Side-chain recognition between a minibinder and a Gordonibacter acetyltransferase

Target sequence: MDVTLRPFEDDDLPRLRRWLAADHVRPWFEQPEDWMAEVEGRHGEYAWISHFVIEADGDPAGFCQLYPFSASGEDWNGALPVEGTYSLDYLLGEPTLLRRGIARAALSQLIGLIAAEPDAERIIVQPDRENVASRGLLRALGFAYDEADDLFAMDV

Starting binder sequence: ESVQERKARQREILARNGGSPESQVEEIFEVGRRLEAAGKKERAASKYELLLRQPDLTDAQRAAAERRLEELAR

In silico complex, binder last:
Amino acid sequence: MDVTLRPFEDDDLPRLRRWLAADHVRPWFEQPEDWMAEVEGRHGEYAWISHFVIEADGDPAGFCQLYPFSASGEDWNGALPVEGTYSLDYLLGEPTLLRRGIARAALSQLIGLIAAEPDAERIIVQPDRENVASRGLLRALGFAYDEADDLFAMDV
Amino acid sequence: ESVQERKARQREILARNGGSPESQVEEIFEVGRRLEAAGKKERAASKYELLLRQPDLTDAQRAAAERRLEELAR
Repeated sequence: MDVTLRPFEDDDLPRLRRWLAADHVRPWFEQPEDWMAEVEGRHGEYAWISHFVIEADGDPAGFCQLYPFSASGEDWNGALPVEGTYSLDYLLGEPTLLRRGIARAALSQLIGLIAAEPDAERIIVQPDRENVASRGLLRALGFAYDEADDLFAMDV
Repeated sequence: ESVQERKARQREILARNGGSPESQVEEIFEVGRRLEAAGKKERAASKYELLLRQPDLTDAQRAAAERRLEELAR
């Protein structure tokens, strides 16, 4: 299976809306209208986020994004500096694609895009405590869990 | 670096070899080399260590990253 990333395009908006409504996605991506608005604003207000489609064998399979944490205004970084910190989000759109290595391959590529940034020093991610699959995948990719700050971190 | 520079870099990486892991390894290597040239040895080592953790690293790529780390340790 060939897993690739490509920049998000307007033609992807209907499929993203469908993916966000799916039962396996909804618990972790609350406020789907806010997610859609962020992606719709990717050439303006939300240009600081890089948005991608995950493709499997050339077919749209999921969504992921990366961003410098300093641009987000978010504050869940705990003791870690804001400077040099990046974060990411991801989802697979179809439940039949789960547990086939697609998310692992996509995240490996997304991590590589972050690491190619000259200012990138670390990646932090904060999946819901109940999202066992995402937490397990992050550990497999080399993230370490910080219990005090309830976040996963990896030096890059 | 500006948002436009970041997105241009991302597009170039993804255009090479269809965004394969190999094209990303090359760019991370370049960042490591630039960090070395700037005298930022610890930051450069971090990039090469990340490469060694990547899945699907070729034997040649592994050897190159290990060589850079050995040189930095002197």

The target was a Gordonibacter protein, possibly a single domain, from the acetyltransferase group that includes N-acetylases of ribosomal proteins. The site centered on the target helix spanning Ser108 to Ala116, the loop from Glu117 to Glu121, and neighboring strands. Helix 1 of the 74-residue binder lay across target Trp48, Ser50, Phe52 and Leu113, helix 2 rested on the target helix, and helix 3 reached target Ala120 and Val156.

All structures were modelled, and every effect on binding was judged from computed interface scores rather than measured. Each step edited the working design, the best one found up to that point.

1. Val3Ala, in helix 1, was predicted to be helpful. Valine had rested against target loop residues Ala47 and Trp48, whereas alanine only grazed them. A smaller side chain may have let the start of the helix settle more comfortably beside this loop. The edit entered the working design.

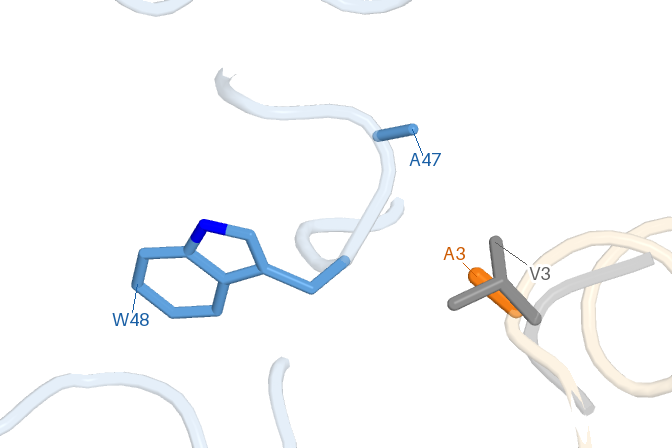
Val3Ala beside target Ala47 and Trp48, with the old side chain gray, the new one orange and target residues blue. Only one of the repeated predictions is pictured each time, with dashes for its possible hydrogen bonds; the text counts only contacts that most of the models share.

2. Ala37Glu, in helix 2, was predicted to be harmless but offered no gain. Neither side chain made lasting contact with the target, so the added charge probably faced solvent. The working design kept Ala37.

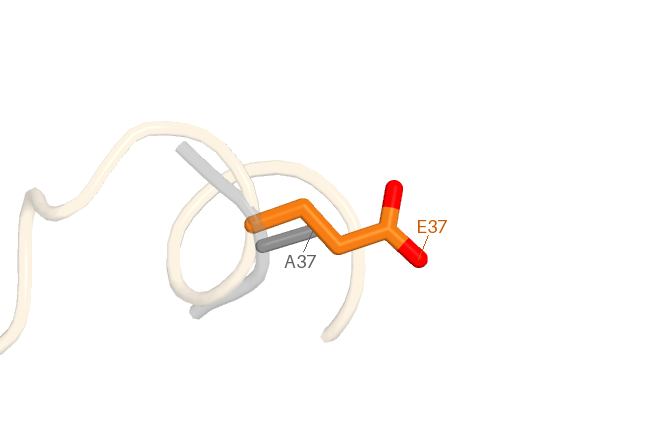
Ala37Glu, with no target residue near enough to be drawn.

3. Arg43Tyr/Lys47Ile, in helix 3, was predicted to be severely damaging and was discarded. Arg43 had formed a salt bridge with target Glu121 and hydrogen bonds to the backbone of Pro118 and Ala120, while Lys47 had bonded to the target backbone at Ala115 and Ala120. The variant could not be placed reliably on the target. Long, positively charged donors suit the exposed carbonyls at the end of a helix, and removing them plausibly cost an anchor, although the two edits were not separated here.

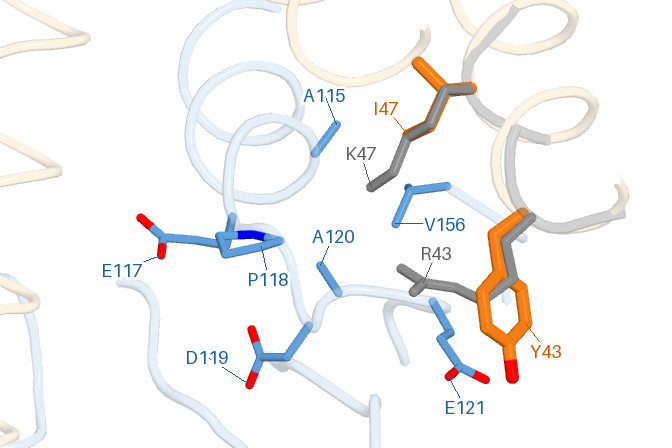
Arg43Tyr/Lys47Ile laid onto the earlier pose, near target Ala115, Pro118, Ala120, Glu121 and Val156.

4. Gln10Leu/Arg53Phe was inferior by the score and was not retained. In helix 1, Gln10 had hydrogen-bonded to target Ser50, and leucine instead lay against target Leu66 and Leu113. In helix 3, Arg53 had bonded to the backbone of target Asp155, but phenylalanine found no regular partner. Binder Ser46 also lost its backbone bond to target Val156. The new nonpolar contacts apparently did not repay the lost polar ones.

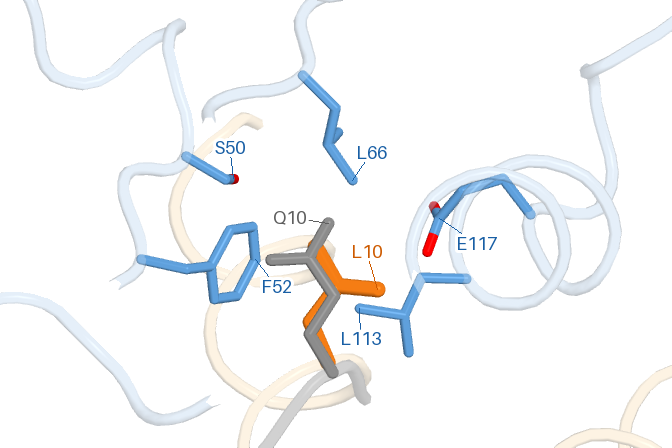
Gln10Leu among target Ser50, Phe52, Leu66, Leu113 and Glu117.

5. With Arg43Ser, predicted affinity was far lower. Serine kept neither the salt bridge to target Glu121 nor the backbone bonds to Pro118 and Ala120. The binder shifted, and its first two helices lost contacts with target Pro68, Glu117 and Ala116. This single edit suggested that the reach and charge of arginine helped to position the whole binder, and Arg43 stayed.

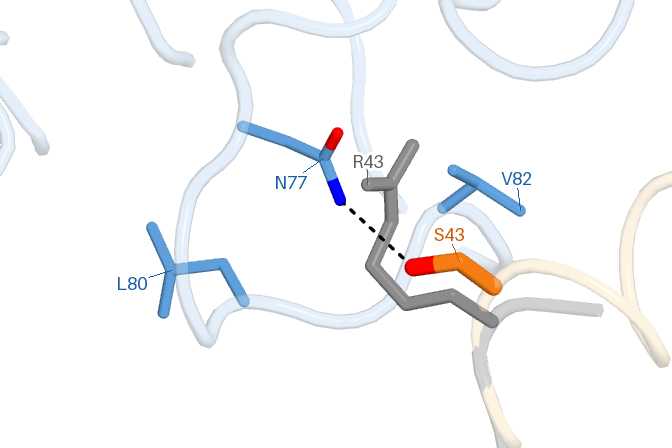
Arg43Ser with the old binder laid onto the new pose, near target Asn77, Leu80 and Val82.

6. Arg53Asn was predicted to be tolerated, leaving the score about level and the working design unchanged. Asparagine gave up the backbone hydrogen bond to target Asp155 and made no stable contact in its place. That bond therefore seemed dispensable, which pointed toward Gln10Leu as the liability in step 4, though a penalty specific to Phe53 remained possible.

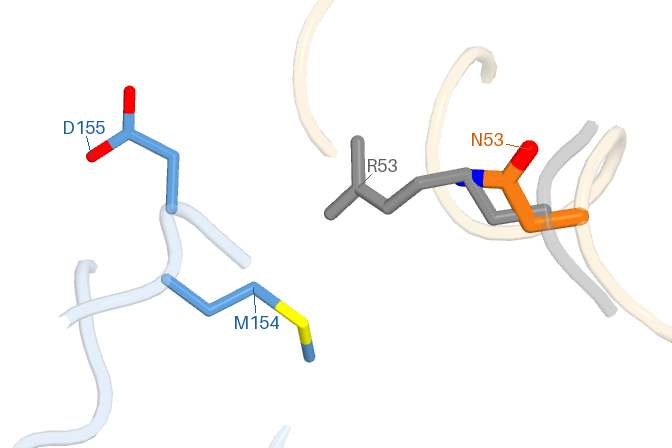
Arg53Asn beside target Met154 and Asp155.

7. Arg6Ala/Gln24Val was computed to be roughly neutral and was not adopted. In helix 1, Arg6 had bonded to the backbone of target Trp48 and lain against Pro68 and Glu117, while alanine merely brushed Glu117. In helix 2, valine preserved the contact of Gln24 with target Gly112 but lost its packing and backbone bond at Gln109. Binder Gln10 gained a hydrogen bond to target Glu117, so the lost interactions may have been either minor or compensated.

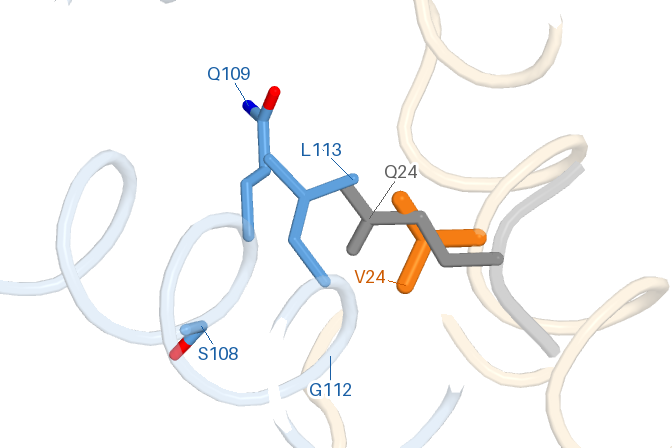
Gln24Val facing target Ser108, Gln109, Gly112 and Leu113.

8. Ile28Ala, in helix 2, was predicted to be very harmful. Isoleucine had covered target Gly112, Ala115 and Ala116, and alanine no longer held contact with them. Nearby, binder Gln24 lost its bond to target Gln109, and binder Glu27 came away from Ala116. A helix face made of glycine and alanine offers little bulk of its own, so the binder probably had to supply it. Ile28 was kept.

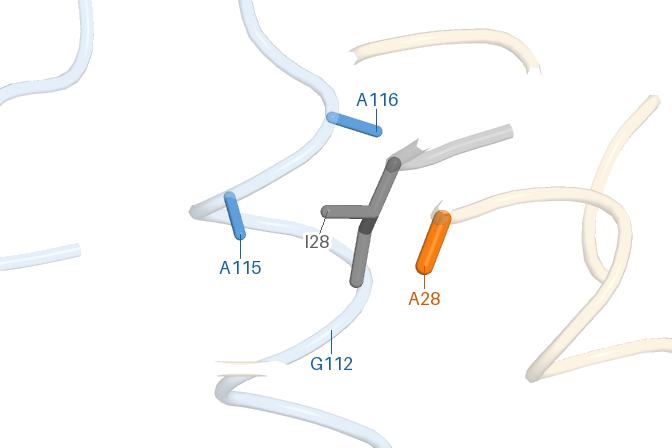
Ile28Ala opposite target Gly112, Ala115 and Ala116.

9. Arg6Pro/Arg11Gly was computed to be highly unfavorable and was dropped. Arg6 had engaged target Trp48, Pro68 and Glu117, whereas Arg11 had only skimmed target Pro7. No dependable binding arrangement emerged for the variant. Since alanine at position 6 had been tolerated in step 7, a weakened helix 1 was a likelier cause than lost arginine contacts. Proline lacks the amide hydrogen that a helix uses, and glycine makes the backbone more flexible, so either could have contributed.

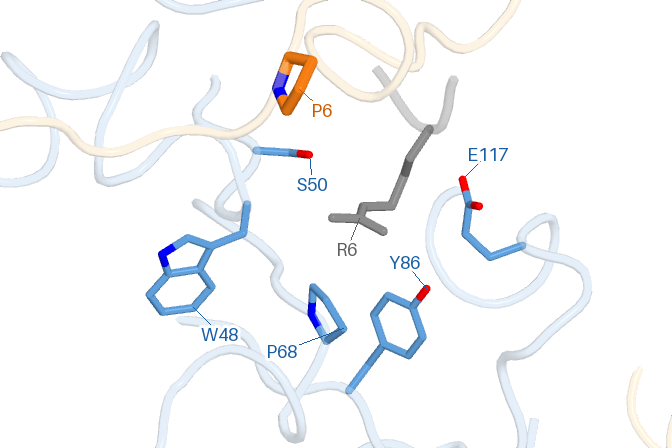
Arg6Pro laid onto the earlier pose, near target Trp48, Ser50, Pro68, Tyr86 and Glu117.

10. Arg9Tyr/Leu14Trp, in helix 1, was far inferior by the score and was set aside. Tyrosine traded the salt bridge between Arg9 and target Glu117 for contact with Pro118. Leu14 had sat in a hydrophobic patch of target Leu5, Phe52 and Leu113, but tryptophan lay along target Leu5, Arg6 and Pro7. The binder's own Arg6 and Lys7 lost backbone bonds to target Trp48 and Ala47, respectively. The indole may have been too large for the patch, although the missing salt bridge could also have mattered.

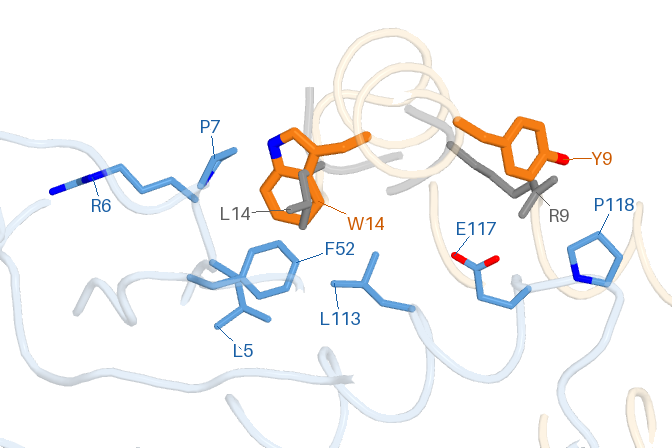
Arg9Tyr/Leu14Trp with the old binder laid onto the new pose, near target Leu5, Pro7, Phe52, Leu113, Glu117 and Pro118.

11. Val31Tyr, in helix 2, gave much lower predicted affinity, and valine remained. Tyrosine kept the original contact with target Ala116, added a hydrogen bond to its backbone and reached Pro118. However, binder Glu27 lost contact with Ala116, and binder Ser46 lost its bond to target Val156. The large ring may have propped the surfaces apart, gaining local contacts at the expense of the wider fit.

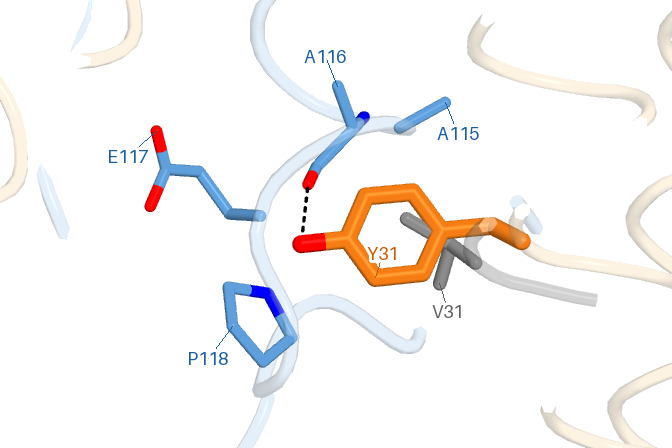
Val31Tyr beside target Ala115, Ala116, Glu117 and Pro118.

12. Gln10Phe/Leu50Glu was predicted to be strongly damaging and was not carried forward. Gln10 had bonded to target Ser50, and Leu50 in helix 3 had rested on target Ala115 and Val156. The variant's placement was too uncertain for new contacts to be read. Phenylalanine could not replace the hydrogen bond, and glutamate would have brought charge to a nonpolar surface, so both edits were plausible causes.

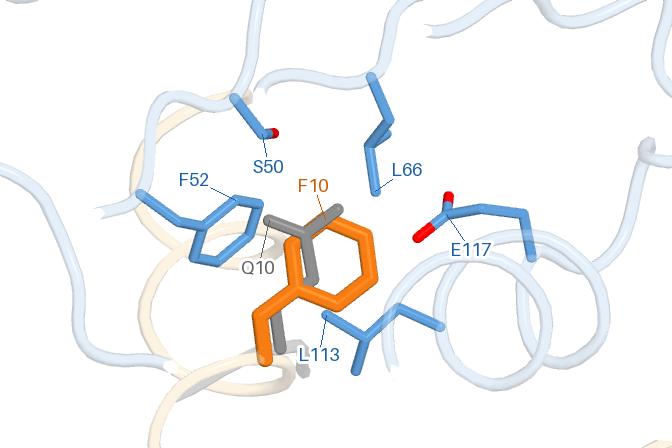
Gln10Phe with target Ser50, Phe52, Leu66, Leu113 and Glu117.

13. Ala3Ile was computed to be unfavorable, so Ala3 stayed. Isoleucine restored close contact with target Ala47 and Trp48, but binder Arg6 lost its hydrogen bond to the Trp48 backbone. Alanine had now outscored both valine and isoleucine. This suggested that a branched side chain crowded the spot, or that the stronger helix preference of alanine was useful there.

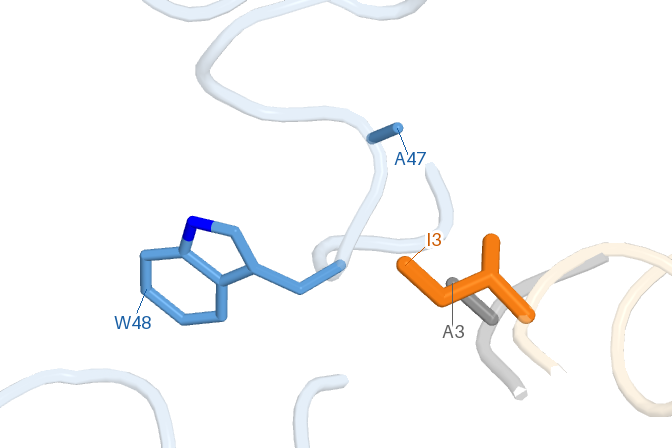
Ala3Ile next to target Ala47 and Trp48.

14. For Arg6Leu/Gln10Lys, predicted affinity was far lower, and the pair was rejected. The edits removed the side chains that had bonded to the target's Trp48 backbone and Ser50, and no trustworthy complex was obtained. Given the tolerance of position 6 in step 7, suspicion fell mainly on lysine, whose charge would have sat near target Leu66 and Leu113. Neither edit was tested alone.

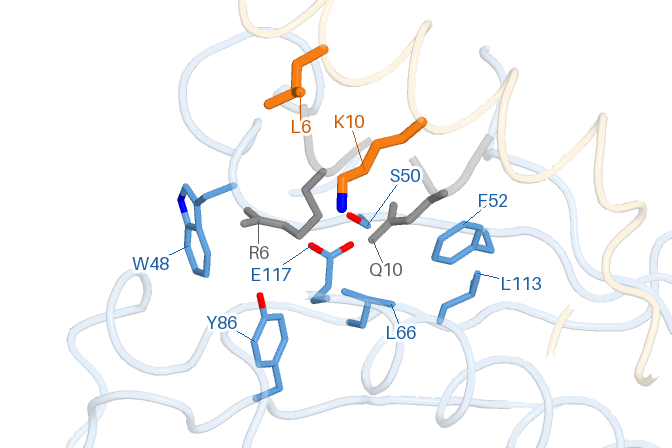
Arg6Leu/Gln10Lys laid onto the earlier pose, near target Trp48, Ser50, Leu66, Tyr86, Leu113 and Glu117.

15. Leu50Phe was predicted to be advantageous and joined the working design. Phenylalanine retained the contacts of leucine with target Ala115 and Val156 and extended to Ile111. Binder Val31 also reached target Pro118, and binder Lys47 gained a backbone bond to target Glu117, although binder Ile28 drew away from target Gly112. The broad ring probably covered the nonpolar surface between the target's helix and chain end more fully.

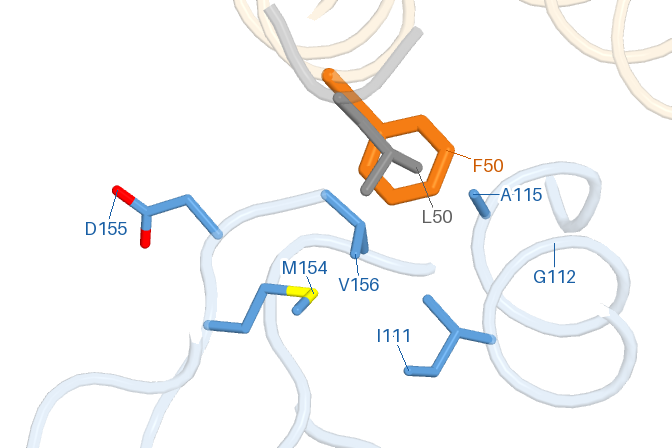
Leu50Phe among target Ile111, Gly112, Ala115, Met154, Asp155 and Val156.

16. Gly18Tyr/Phe50Ile was predicted to be very harmful and was discarded. In the loop after helix 1, Gly18 had grazed target Thr4, and tyrosine only grazed Pro7. Isoleucine kept the partners of Phe50 and added target Met154, yet the binder moved, and its Arg6 lost interactions with target Trp48, Pro68 and Glu117. Contacts at the edited positions did not explain the result. The loop may have needed the flexibility of glycine, or the branched isoleucine may have reseated helix 3.

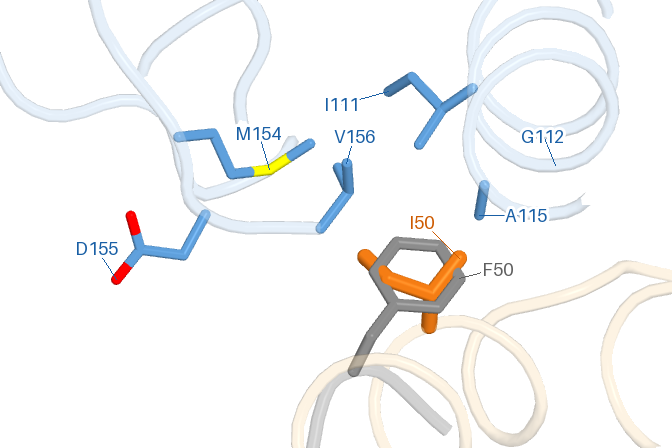
Phe50Ile among target Ile111, Gly112, Ala115, Met154, Asp155 and Val156.

17. Arg6Lys/Ala65Val was superior by the score, and both edits were adopted. Lysine gave up the contacts of arginine with target Trp48 and Pro68 but stayed against Glu117, hydrogen-bonded to Tyr86 and formed a salt bridge with Asp119. Binder Gln10 gained a bond to target Glu117, and binder Arg11 and Ile28 settled against target Pro7 and Gly112, while binder Arg9 lost its packing on Glu117. Position 65, in helix 4, had no persistent target contact before or after. Lysine was thus the likelier source of the gain, though no variant isolated it.

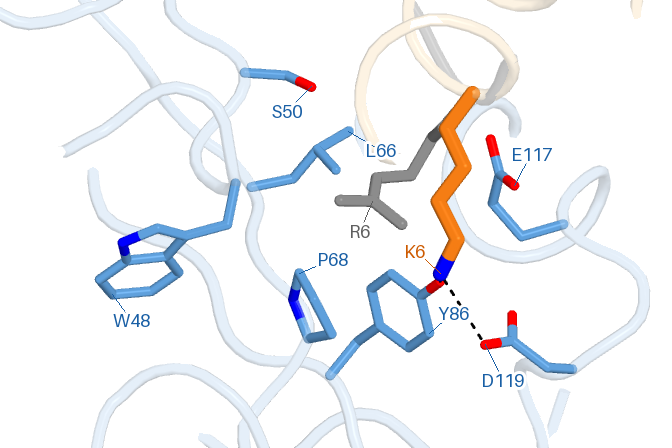
Arg6Lys near target Trp48, Pro68, Tyr86, Glu117 and Asp119.

The best design carried Val3Ala/Arg6Lys/Leu50Phe/Ala65Val. It was far superior to the starting design by the score, and its interface was predicted with confidence.

Final binder sequence: ESAQEKKARQREILARNGGSPESQVEEIFEVGRRLEAAGKKERAASKYEFLLRQPDLTDAQRAAVERRLEELAR

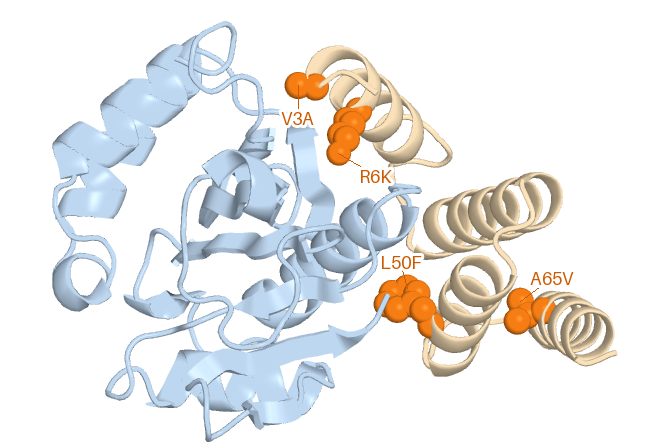
The final complex, with the target pale blue, the binder pale orange and side chains differing from the start as orange spheres.

Taken together, the predictions favored well-sized nonpolar side chains around the target helix: binder Leu14 on target Leu5, Phe52 and Leu113, Ile28 on the glycine and alanine face, a compact Val31 at Ala116, and an aromatic Phe50 between Ile111 and Val156. Around these they favored polar anchors, most clearly binder Arg43 at target Ala120 and Glu121. Paired edits also supported binder Lys47 at the end of the target helix, Gln10 at Ser50, Arg9 at Glu117 and Lys6 at Tyr86 and Asp119. Binder Lys7 bonded to the target backbone at Arg42, Ala47 and Ile49 but was never varied.

Binder position 3 scored best with a small side chain, while positions 37 and 53 tolerated the polar replacements tried. The predictions argued against shortening Ile28 or Arg43 and against a large ring at position 31. Less directly, they disfavored extra bulk at position 14, charge at position 50, replacement of Gln10 or Gly18, and helix-breaking residues in helix 1.